Minibinder design against a C_GCAxxG_C_C family protein from Bacillota

The target is a C_GCAxxG_C_C family protein from Bacillota, and the sequence shown may be one domain of it.

Target sequence: MNRDQKAIRYKQSGCNCCQAVLCAFADQLDIDETILKQLGAAFGMGMGGMEGNCGALIAAQMILGMKEYQGYPINAQSREILEAFKDACGAITCKDLKGLETGEMLCSCNDCIRQAVALVDGQDD

Starting binder, a 63-residue minibinder: QSYADMFADALAKLPDISEDDASNLVDDVSHEVYYDYLKNGMTEEEVAASLREKAEERVAALQ

Here is the predicted structure of the unmutated complex.
């Protein structure tokens, strides 16, 4: 099963988007699923207020950190993920992605998940 | 029985809707109602009514 398919299954089982993306990487990160769910718990629904960043994007940034951090800033890599997500999905905040003020949804939840997974997938070390 | 489960069940009966599209519609309605709750305040009854109304509209639009 592809990693994006795993994430969508976690989402369907009741995880928020951040939890879903994190848990899809549990085997690669060698981190217990319970811990990943706890880490992601506060990042659903745009950090509860819908004005925060997409939980799937946040999970991708957390996975980037777990894979790439070696004691020095990784801001350039973080910006690359942010810009790639924005280019693919159209925005970075929950409110804007879902078109809650404009009436025009830019990206579905499942597609946001797929993009977040794609941005950090393929690093089987 | 939650409204999310009822909505997912109703969508599962429709021909030619993918599991992916059904999942997204459930999320879309949830996000819309949650945003209304944050902006306007709502009782539990108002939330339940809004979820049901929006879900019924989405199912009707697909028939």
């Amino acid at each position: 099963m592809n990693r994006d398919q795993k994430a969508i299954r976690y989402k369907q089982s009741g995880c928020n988007c951040c939890q879903a993306v994190l848990c899809a990487f549990a085997d690669q990160l060698d981190i217990d699923e319970t811990i990943l769910k706890q880490l992601g718990a506060a990042f659903g629904m745009g950090m509860g207020g819908m004005e925060g960043n997409c939980g799937a994007l946040i999970a991708a940034q957390m996975i980037l950190g777990m894979k790439e951090y070696q004691g020095y800033p990784i801001n350039a890599q973080s910006r690359e993920i942010l810009e790639a997500f924005k280019d693919a999905c159209g925005a970075i905040t929950c409110k804007d992605l879902k078109g809650l003020e404009t009436g025009e949804m830019l990206c579905s939840c499942n597609d946001c998940i797929r993009q977040a997974v794609a941005l950090v997938d393929g690093q089987d070390d | 029985q939650s409204y999310a489960d009822m909505f997912a069940d109703a969508l599962a009966k429709l021909p030619d809707i993918s599991e992916d599209d059904a999942s997204n519609l459930v999320d879309d309605v949830s996000h819309e109602v949650y945003y209304d709750y944050l902006k306007n305040g709502m009782t539990e009854e108002e939330v339940a009514a809004s979820l049901r109304e929006k879900a019924e509209e989405r199912v009707a639009a697909l028939q």

Structures and binding outcomes alike are computed, not measured, and any of them could be mistaken.

1. Problem: The starting design is the first template. Its residue 23, in the binder's helix 2, undergoes the replacement S to D. What is the effect on binding to the target?
Solution: Positive, and by a large predicted margin. In the template, S23 hydrogen-bonds to the target's N110. D23 keeps that bond, adds one to the target's Q12 and rests against Q12 as well. Nearby, the binder's E19 gains a salt bridge with the target's R9, while the binder's N24 loses its hydrogen bonds to S108 and to the backbone of N110. A likely reason for the net gain is that a charged carboxylate is a stronger hydrogen-bonding group than a small hydroxyl, which suits the polar Q12 and N110. The candidate with D23 becomes the template.

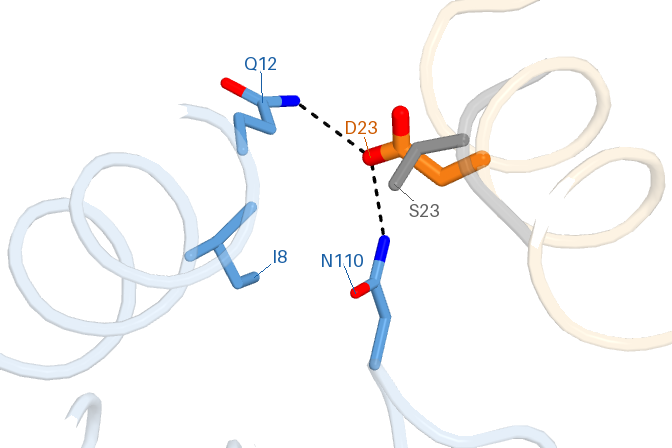
S23D in close-up, with the old side chain in gray, the new one in orange and the target's I8, Q12 and N110 in blue. The close-ups each come from a single predicted structure, whose polar contacts are dashed; only those that persist from model to model count as bonds in the text.

2. Problem: Further along helix 2 of the binder, the candidate carries Y to I at position 35. Is the interaction with the target likely to be reinforced?
Solution: No, it is likely undermined, and badly. Y35 in the template lies against the target's M50, K95, L100 and E101, and also hydrogen-bonds to E101. I35 is left touching only M50. The binder's H31 and Y34 lose their contact with M50 too, and L38 loses G49. The probable cause is that isoleucine is smaller than tyrosine and has no polar group to offer E101. The template keeps Y35.

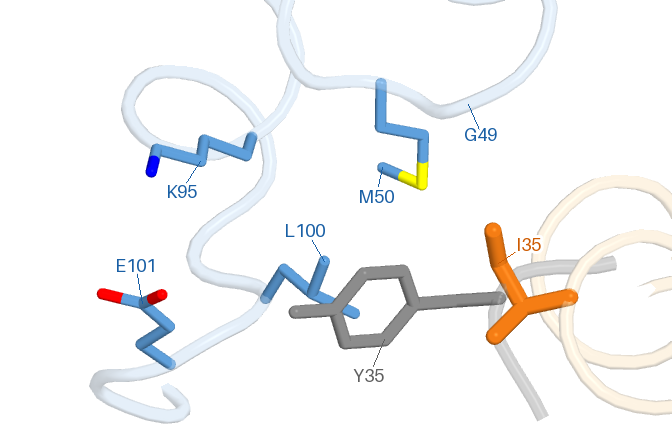
Y35I in close-up, with the target's G49, M50, K95, L100 and E101.

3. Problem: Near the end of the same stretch of helix 2, the binder's residue 38 changes from L to Y. For binding to the target, is this variant an upgrade or a downgrade?
Solution: Neither; the prediction is a sideways move. L38 in the template touches the target's G49, and Y38 does the same. The cost appears next door, where the binder's Y34 loses its contacts with G48, including a hydrogen bond to that residue's backbone, and its packing against M50. Those losses would suggest a weaker binder, yet the predicted outcome barely moves, and the contacts do not explain why. The template stays as it is, with L38.

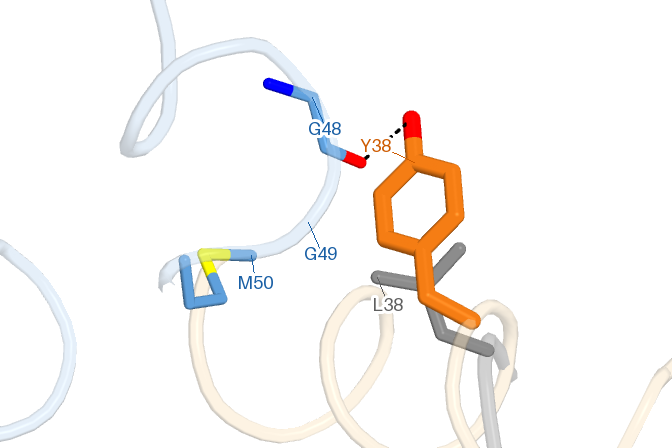
L38Y in close-up, with the target's G48, G49 and M50.

4. Problem: Position 35 of the binder comes up again, this time with Y to R. Statement: this replacement would impair recognition of the target. True?
Solution: Not true; recognition is predicted to hold about steady. R35 still packs on the target's M50 and L100, but Y35's contacts with K95 and E101 go, including the hydrogen bond to E101. Elsewhere, the binder's N24 gains a hydrogen bond to K98 and packing on M105, while Y34 and L38 lose contacts with the loop around G48 to M50. Arginine is long, and its positive charge is at least compatible with the nearby acidic E101, which may be why it is tolerated. It offers no gain, so the template keeps Y35.

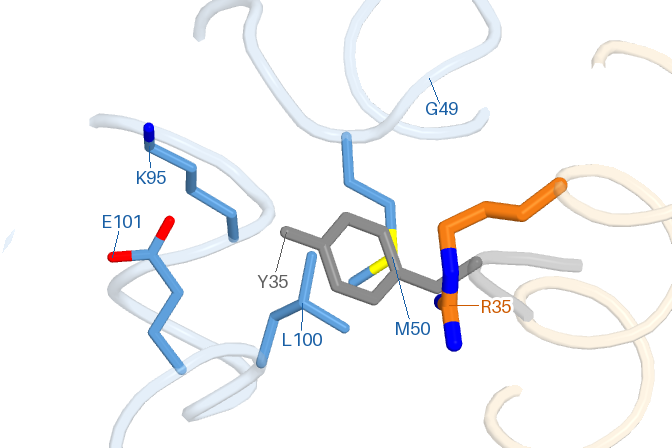
Y35R in close-up, with the target's G49, M50, K95, L100 and E101.

5. Problem: Two replacements in the binder's helix 2 arrive together: N to Q at position 24 and Y to M at position 34. Predict the direction in which the pair shifts affinity for the target.
Solution: Upward; affinity likely rises, by a clear though not dramatic step. N24 in the template only grazes the target's S108, whereas Q24, one carbon longer, packs on both M105 and S108. Y34 touches M45, G48 and M50 and hydrogen-bonds to the backbone of G48. M34 gives up the G48 contacts but stays packed on M45 and M50, where a flexible, greasy side chain plausibly suits two methionines. Since the changes are tested only as a pair, neither can claim the gain. Both enter the template.

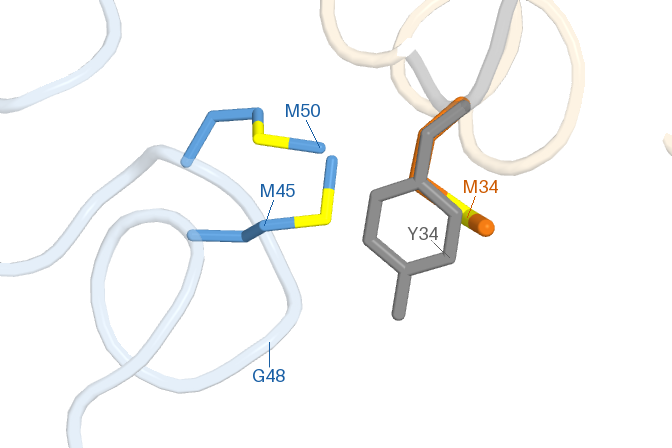
Y34M in close-up, with the target's M45, G48 and M50.

6. Problem: Another double candidate changes D to K at position 20 and Y to H at position 35, both in helix 2 of the binder. What is the effect on binding to the target?
Solution: Negative, and strongly so in the prediction. D20 in the template forms a salt bridge with the target's R114 and a hydrogen bond to N110, although it also sits near the like-charged D111. Y35 packs on M50, L100 and E101 and hydrogen-bonds to E101. The model gives no reliable placement for the new side chains, so their contacts cannot be read. Lysine would put a positive charge beside R114, a likely source of repulsion, but the share of the loss due to histidine is unknown. The template keeps D20 and Y35.

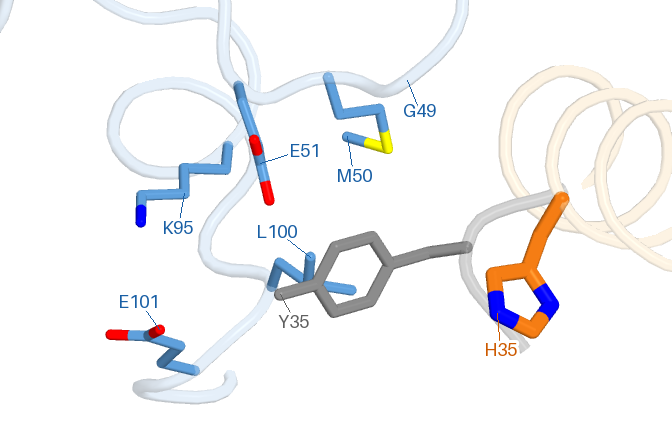
Y35H in close-up, with the target's G49, M50, E51, K95, L100 and E101.

7. Problem: Attention moves to helix 1 of the binder, where position 9 goes from D to E. Is the interaction with the target likely to be reinforced?
Solution: No, it is likely left as is. Neither D9 nor E9 makes a lasting contact with the target. The replacement also keeps the negative charge and adds only one carbon to the side chain, so a flat prediction is what one would expect from a residue away from the interface. The template keeps D9.

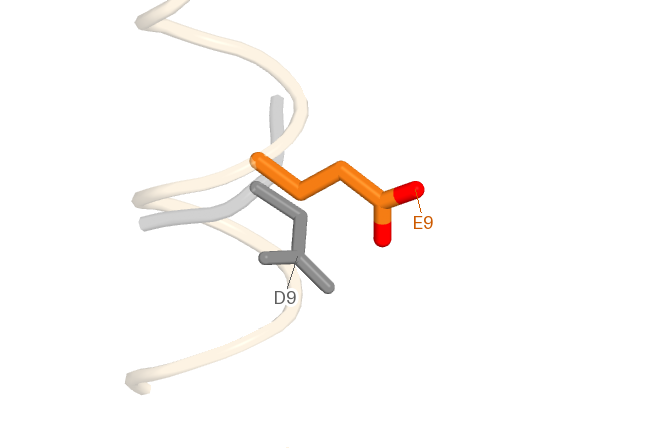
D9E in close-up, with no target residue near enough to be drawn.

8. Problem: Back in helix 2, the binder's residue 31 changes from H to L. For binding to the target, is this variant an upgrade or a downgrade?
Solution: A downgrade, and a severe one by prediction. H31 in the template packs on the target's M45, M50 and K98, a setting that is part greasy and part charged. Leucine might look at home beside the methionines, but it has neither the ring nor the polar nitrogens of histidine, and that may be what the site misses. The predicted complex is too uncertain to show where L31 would go, so this reason is tentative. The template keeps H31.

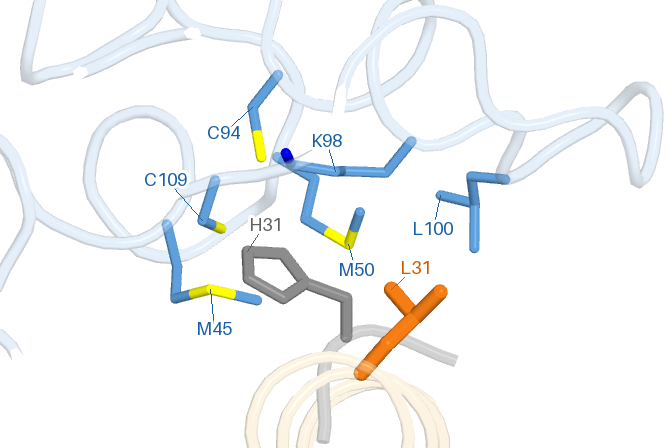
H31L in close-up, with the target's M45, M50, C94, K98, L100 and C109.

9. Problem: Three residues earlier in helix 2 of the binder, position 28 changes from D to L. Statement: this replacement would impair recognition of the target. True?
Solution: Not true; recognition is predicted to improve by a clear margin. D28 in the template makes a salt bridge with the target's K98. L28 gives that up and packs instead on K98 and M105, while the binder's H31 gains a contact with L100. The likely explanation is that leucine buries greasy surface against M105 and the carbon chain of K98, which here appears to be worth more than the ion pair. The candidate with L28 becomes the template.

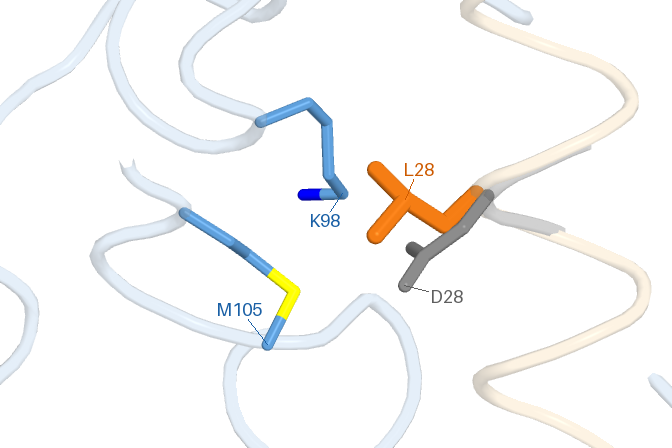
D28L in close-up, with the target's K98 and M105.

10. Problem: Position 30, also in helix 2 of the binder, changes from S to T. Predict the direction in which this shifts affinity for the target.
Solution: Downward; affinity likely drops, by a clear but moderate amount. S30 in the template only brushes the target's M45, and T30 does no more than that. The contacts therefore do not account for the loss. Threonine keeps the hydroxyl and adds a methyl group, so one possibility is that even this small increase in bulk is unwelcome here. The template keeps S30.

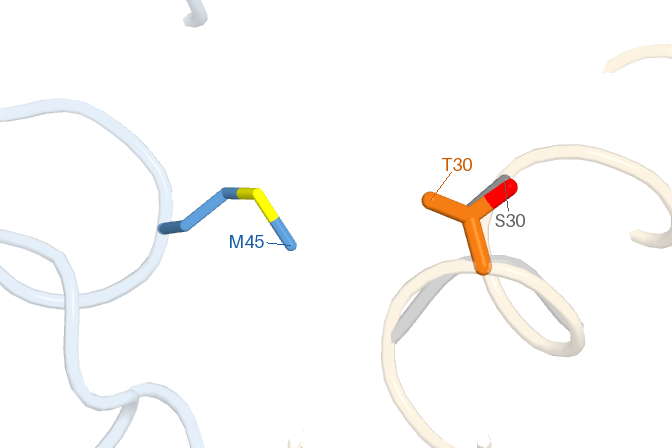
S30T in close-up, with the target's M45.

11. Problem: The binder's residue 35 is tested once more in helix 2, now with Y to M. What is the effect on binding to the target?
Solution: Negative, with a large predicted loss. Y35 in the template packs on the target's M50, L100 and E101 and hydrogen-bonds to E101. Methionine is long and greasy enough to touch M50 and L100 in principle, but it has no polar end to pair with E101, which is a plausible reason for the drop. No trustworthy position is predicted for M35, so its actual contacts remain unknown. The template keeps Y35.

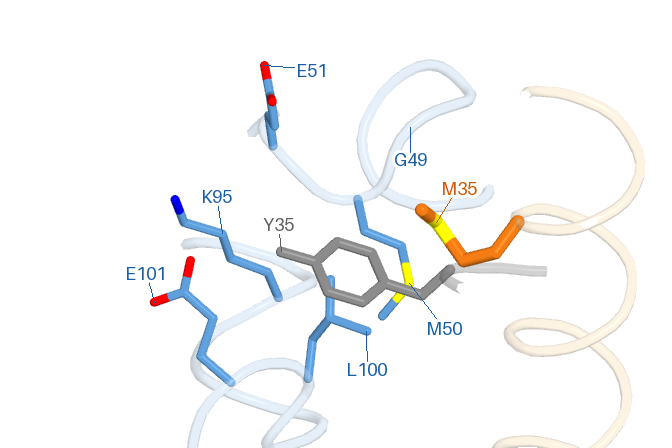
Y35M in close-up, with the target's G49, M50, E51, K95, L100 and E101.

12. Problem: A double candidate combines Y to G at position 3, in helix 1 of the binder, with S to T at position 30, in helix 2. Is the interaction with the target likely to be reinforced?
Solution: No, it is likely undermined, to a clear but moderate degree. Neither Y3 nor G3 has a stable contact with the target, and residue 30 merely skims M45 before and after. S30T alone is already predicted to weaken this same template, so it may account for much of the loss. Whether glycine at position 3 adds to it cannot be told from the pair. The template keeps Y3 and S30.

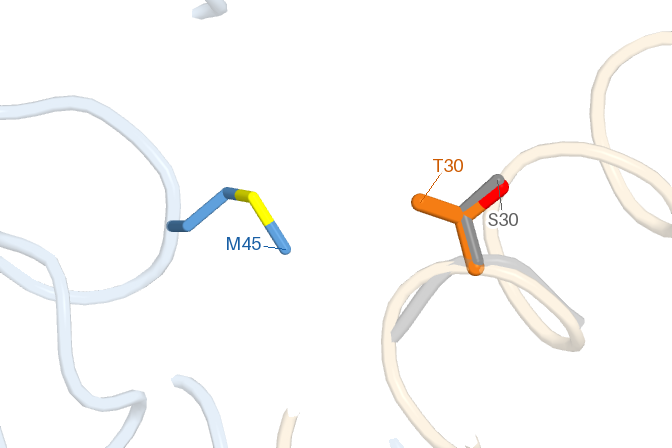
S30T, one of the two replacements, in close-up with the target's M45.

13. Problem: Two positions in the binder's helix 2 change at once: D to S at position 23, and M to G at position 34. For binding to the target, is this variant an upgrade or a downgrade?
Solution: A downgrade, and a large one by prediction. D23 in the template hydrogen-bonds to the target's Q12 and N110, and M34 packs on M45 and M50. The first change restores the serine of the starting design, and the second removes a whole side chain, leaving nothing to cover the two methionines. Both are plausible losses, but they cannot be separated, and neither new residue is placed reliably. The template keeps D23 and M34.

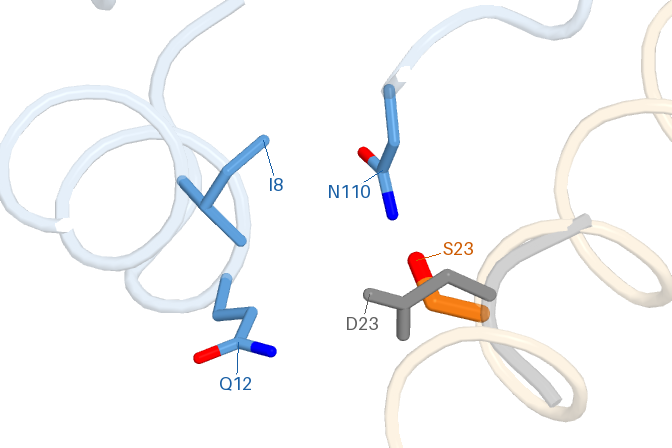
D23S in close-up, with the target's I8, Q12 and N110.

14. Problem: In helix 3 of the binder, position 55 changes from A to L. Statement: this replacement would impair recognition of the target. True?
Solution: Not true; recognition is predicted to stay about steady. Neither A55 nor L55 makes a dependable contact with the target. Extra greasy bulk has no target surface to cover from here, which fits the flat result. The template keeps A55.

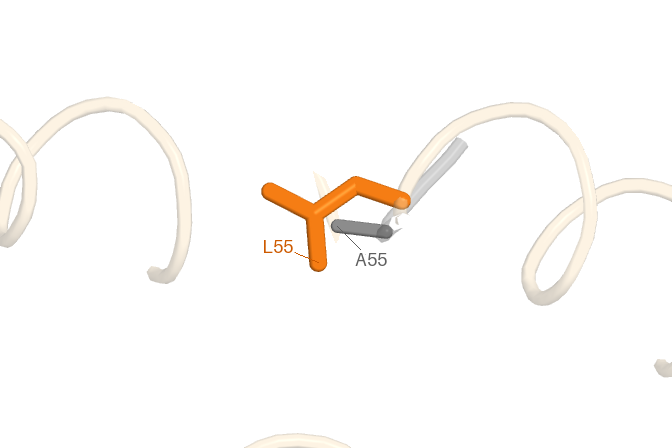
A55L in close-up, with no target residue near enough to be drawn.

15. Problem: Position 20 in helix 2 of the binder changes from D to N, nearly the same shape without the charge. Predict the direction in which this shifts affinity for the target.
Solution: Downward; affinity likely drops, and steeply. D20 in the template has a salt bridge with the target's R114 and a hydrogen bond to N110. N20 keeps only a hydrogen bond to R114. The replacement also removes the like-charge closeness to D111, but that relief evidently does not make up for the loss. The likely lesson is that the negative charge facing R114 matters more. The template keeps D20.

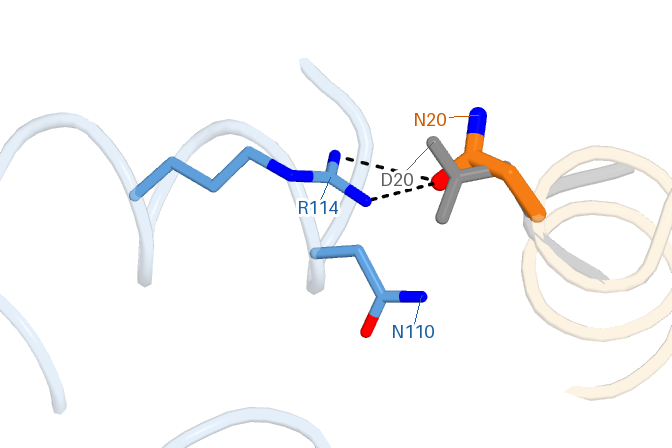
D20N in close-up, with the target's N110 and R114.

16. Problem: The binder's S30, in helix 2, is replaced once more, this time S to W. What is the effect on binding to the target?
Solution: Negative, with a large predicted loss. S30 in the template lies at the margin of the contact, just reaching the target's M45. Tryptophan is far bulkier, and the probable trouble is that there is no room for it at this point in the helix. The model does not settle on a position for W30, so a clash is inferred rather than seen. The template keeps S30.

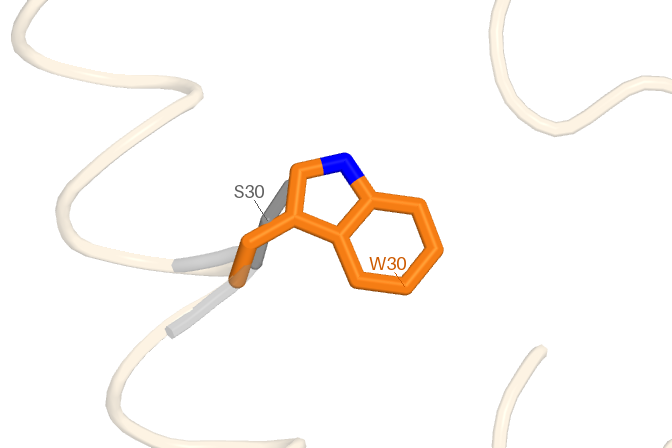
S30W in close-up, with the variant laid onto the earlier design's pose and no target residue near enough to be drawn.

The best design overall is therefore the template left standing after candidate 16. It differs from the start by S23D, N24Q, Y34M and D28L, and is predicted to bind far better.

Final binder: QSYADMFADALAKLPDISEDDADQLVDLVSHEVMYDYLKNGMTEEEVAASLREKAEERVAALQ

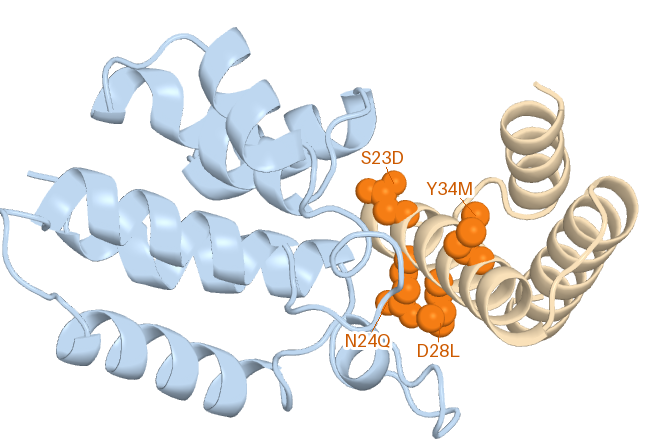
The whole final complex, with the target in pale blue, the binder in pale orange and the side chains that differ from the start as orange spheres.

What does this target want from a binder? The predictions favor a single helix, the binder's helix 2, that is acidic at one end and greasy and aromatic further along. At the acidic end, position 20 needs a true negative charge for R114, since its neutral look-alike N fares far worse. Position 23 favors D, which reaches Q12 and N110. E19 and D27 pair with R9 and K11 in the final model, though neither was varied.

In the middle, position 28 favors a greasy L against M105 and K98, even at the cost of a salt bridge. That does not carry over to position 31, where H is strongly preferred to L. Q24 and M34 look favorable together, but their separate worth is unknown.

Position 35 favors Y, which combines packing on M50 and L100 with a hydrogen bond to E101. R is tolerated, while the greasy I and M are heavily penalized; H failed only alongside another change. Position 38 accepts L or Y.

The predictions advise against added bulk at position 30, where T costs something and W costs a great deal, and against losing the charge at position 20. Changes at positions 9 and 55, away from the target, bring no predicted gain.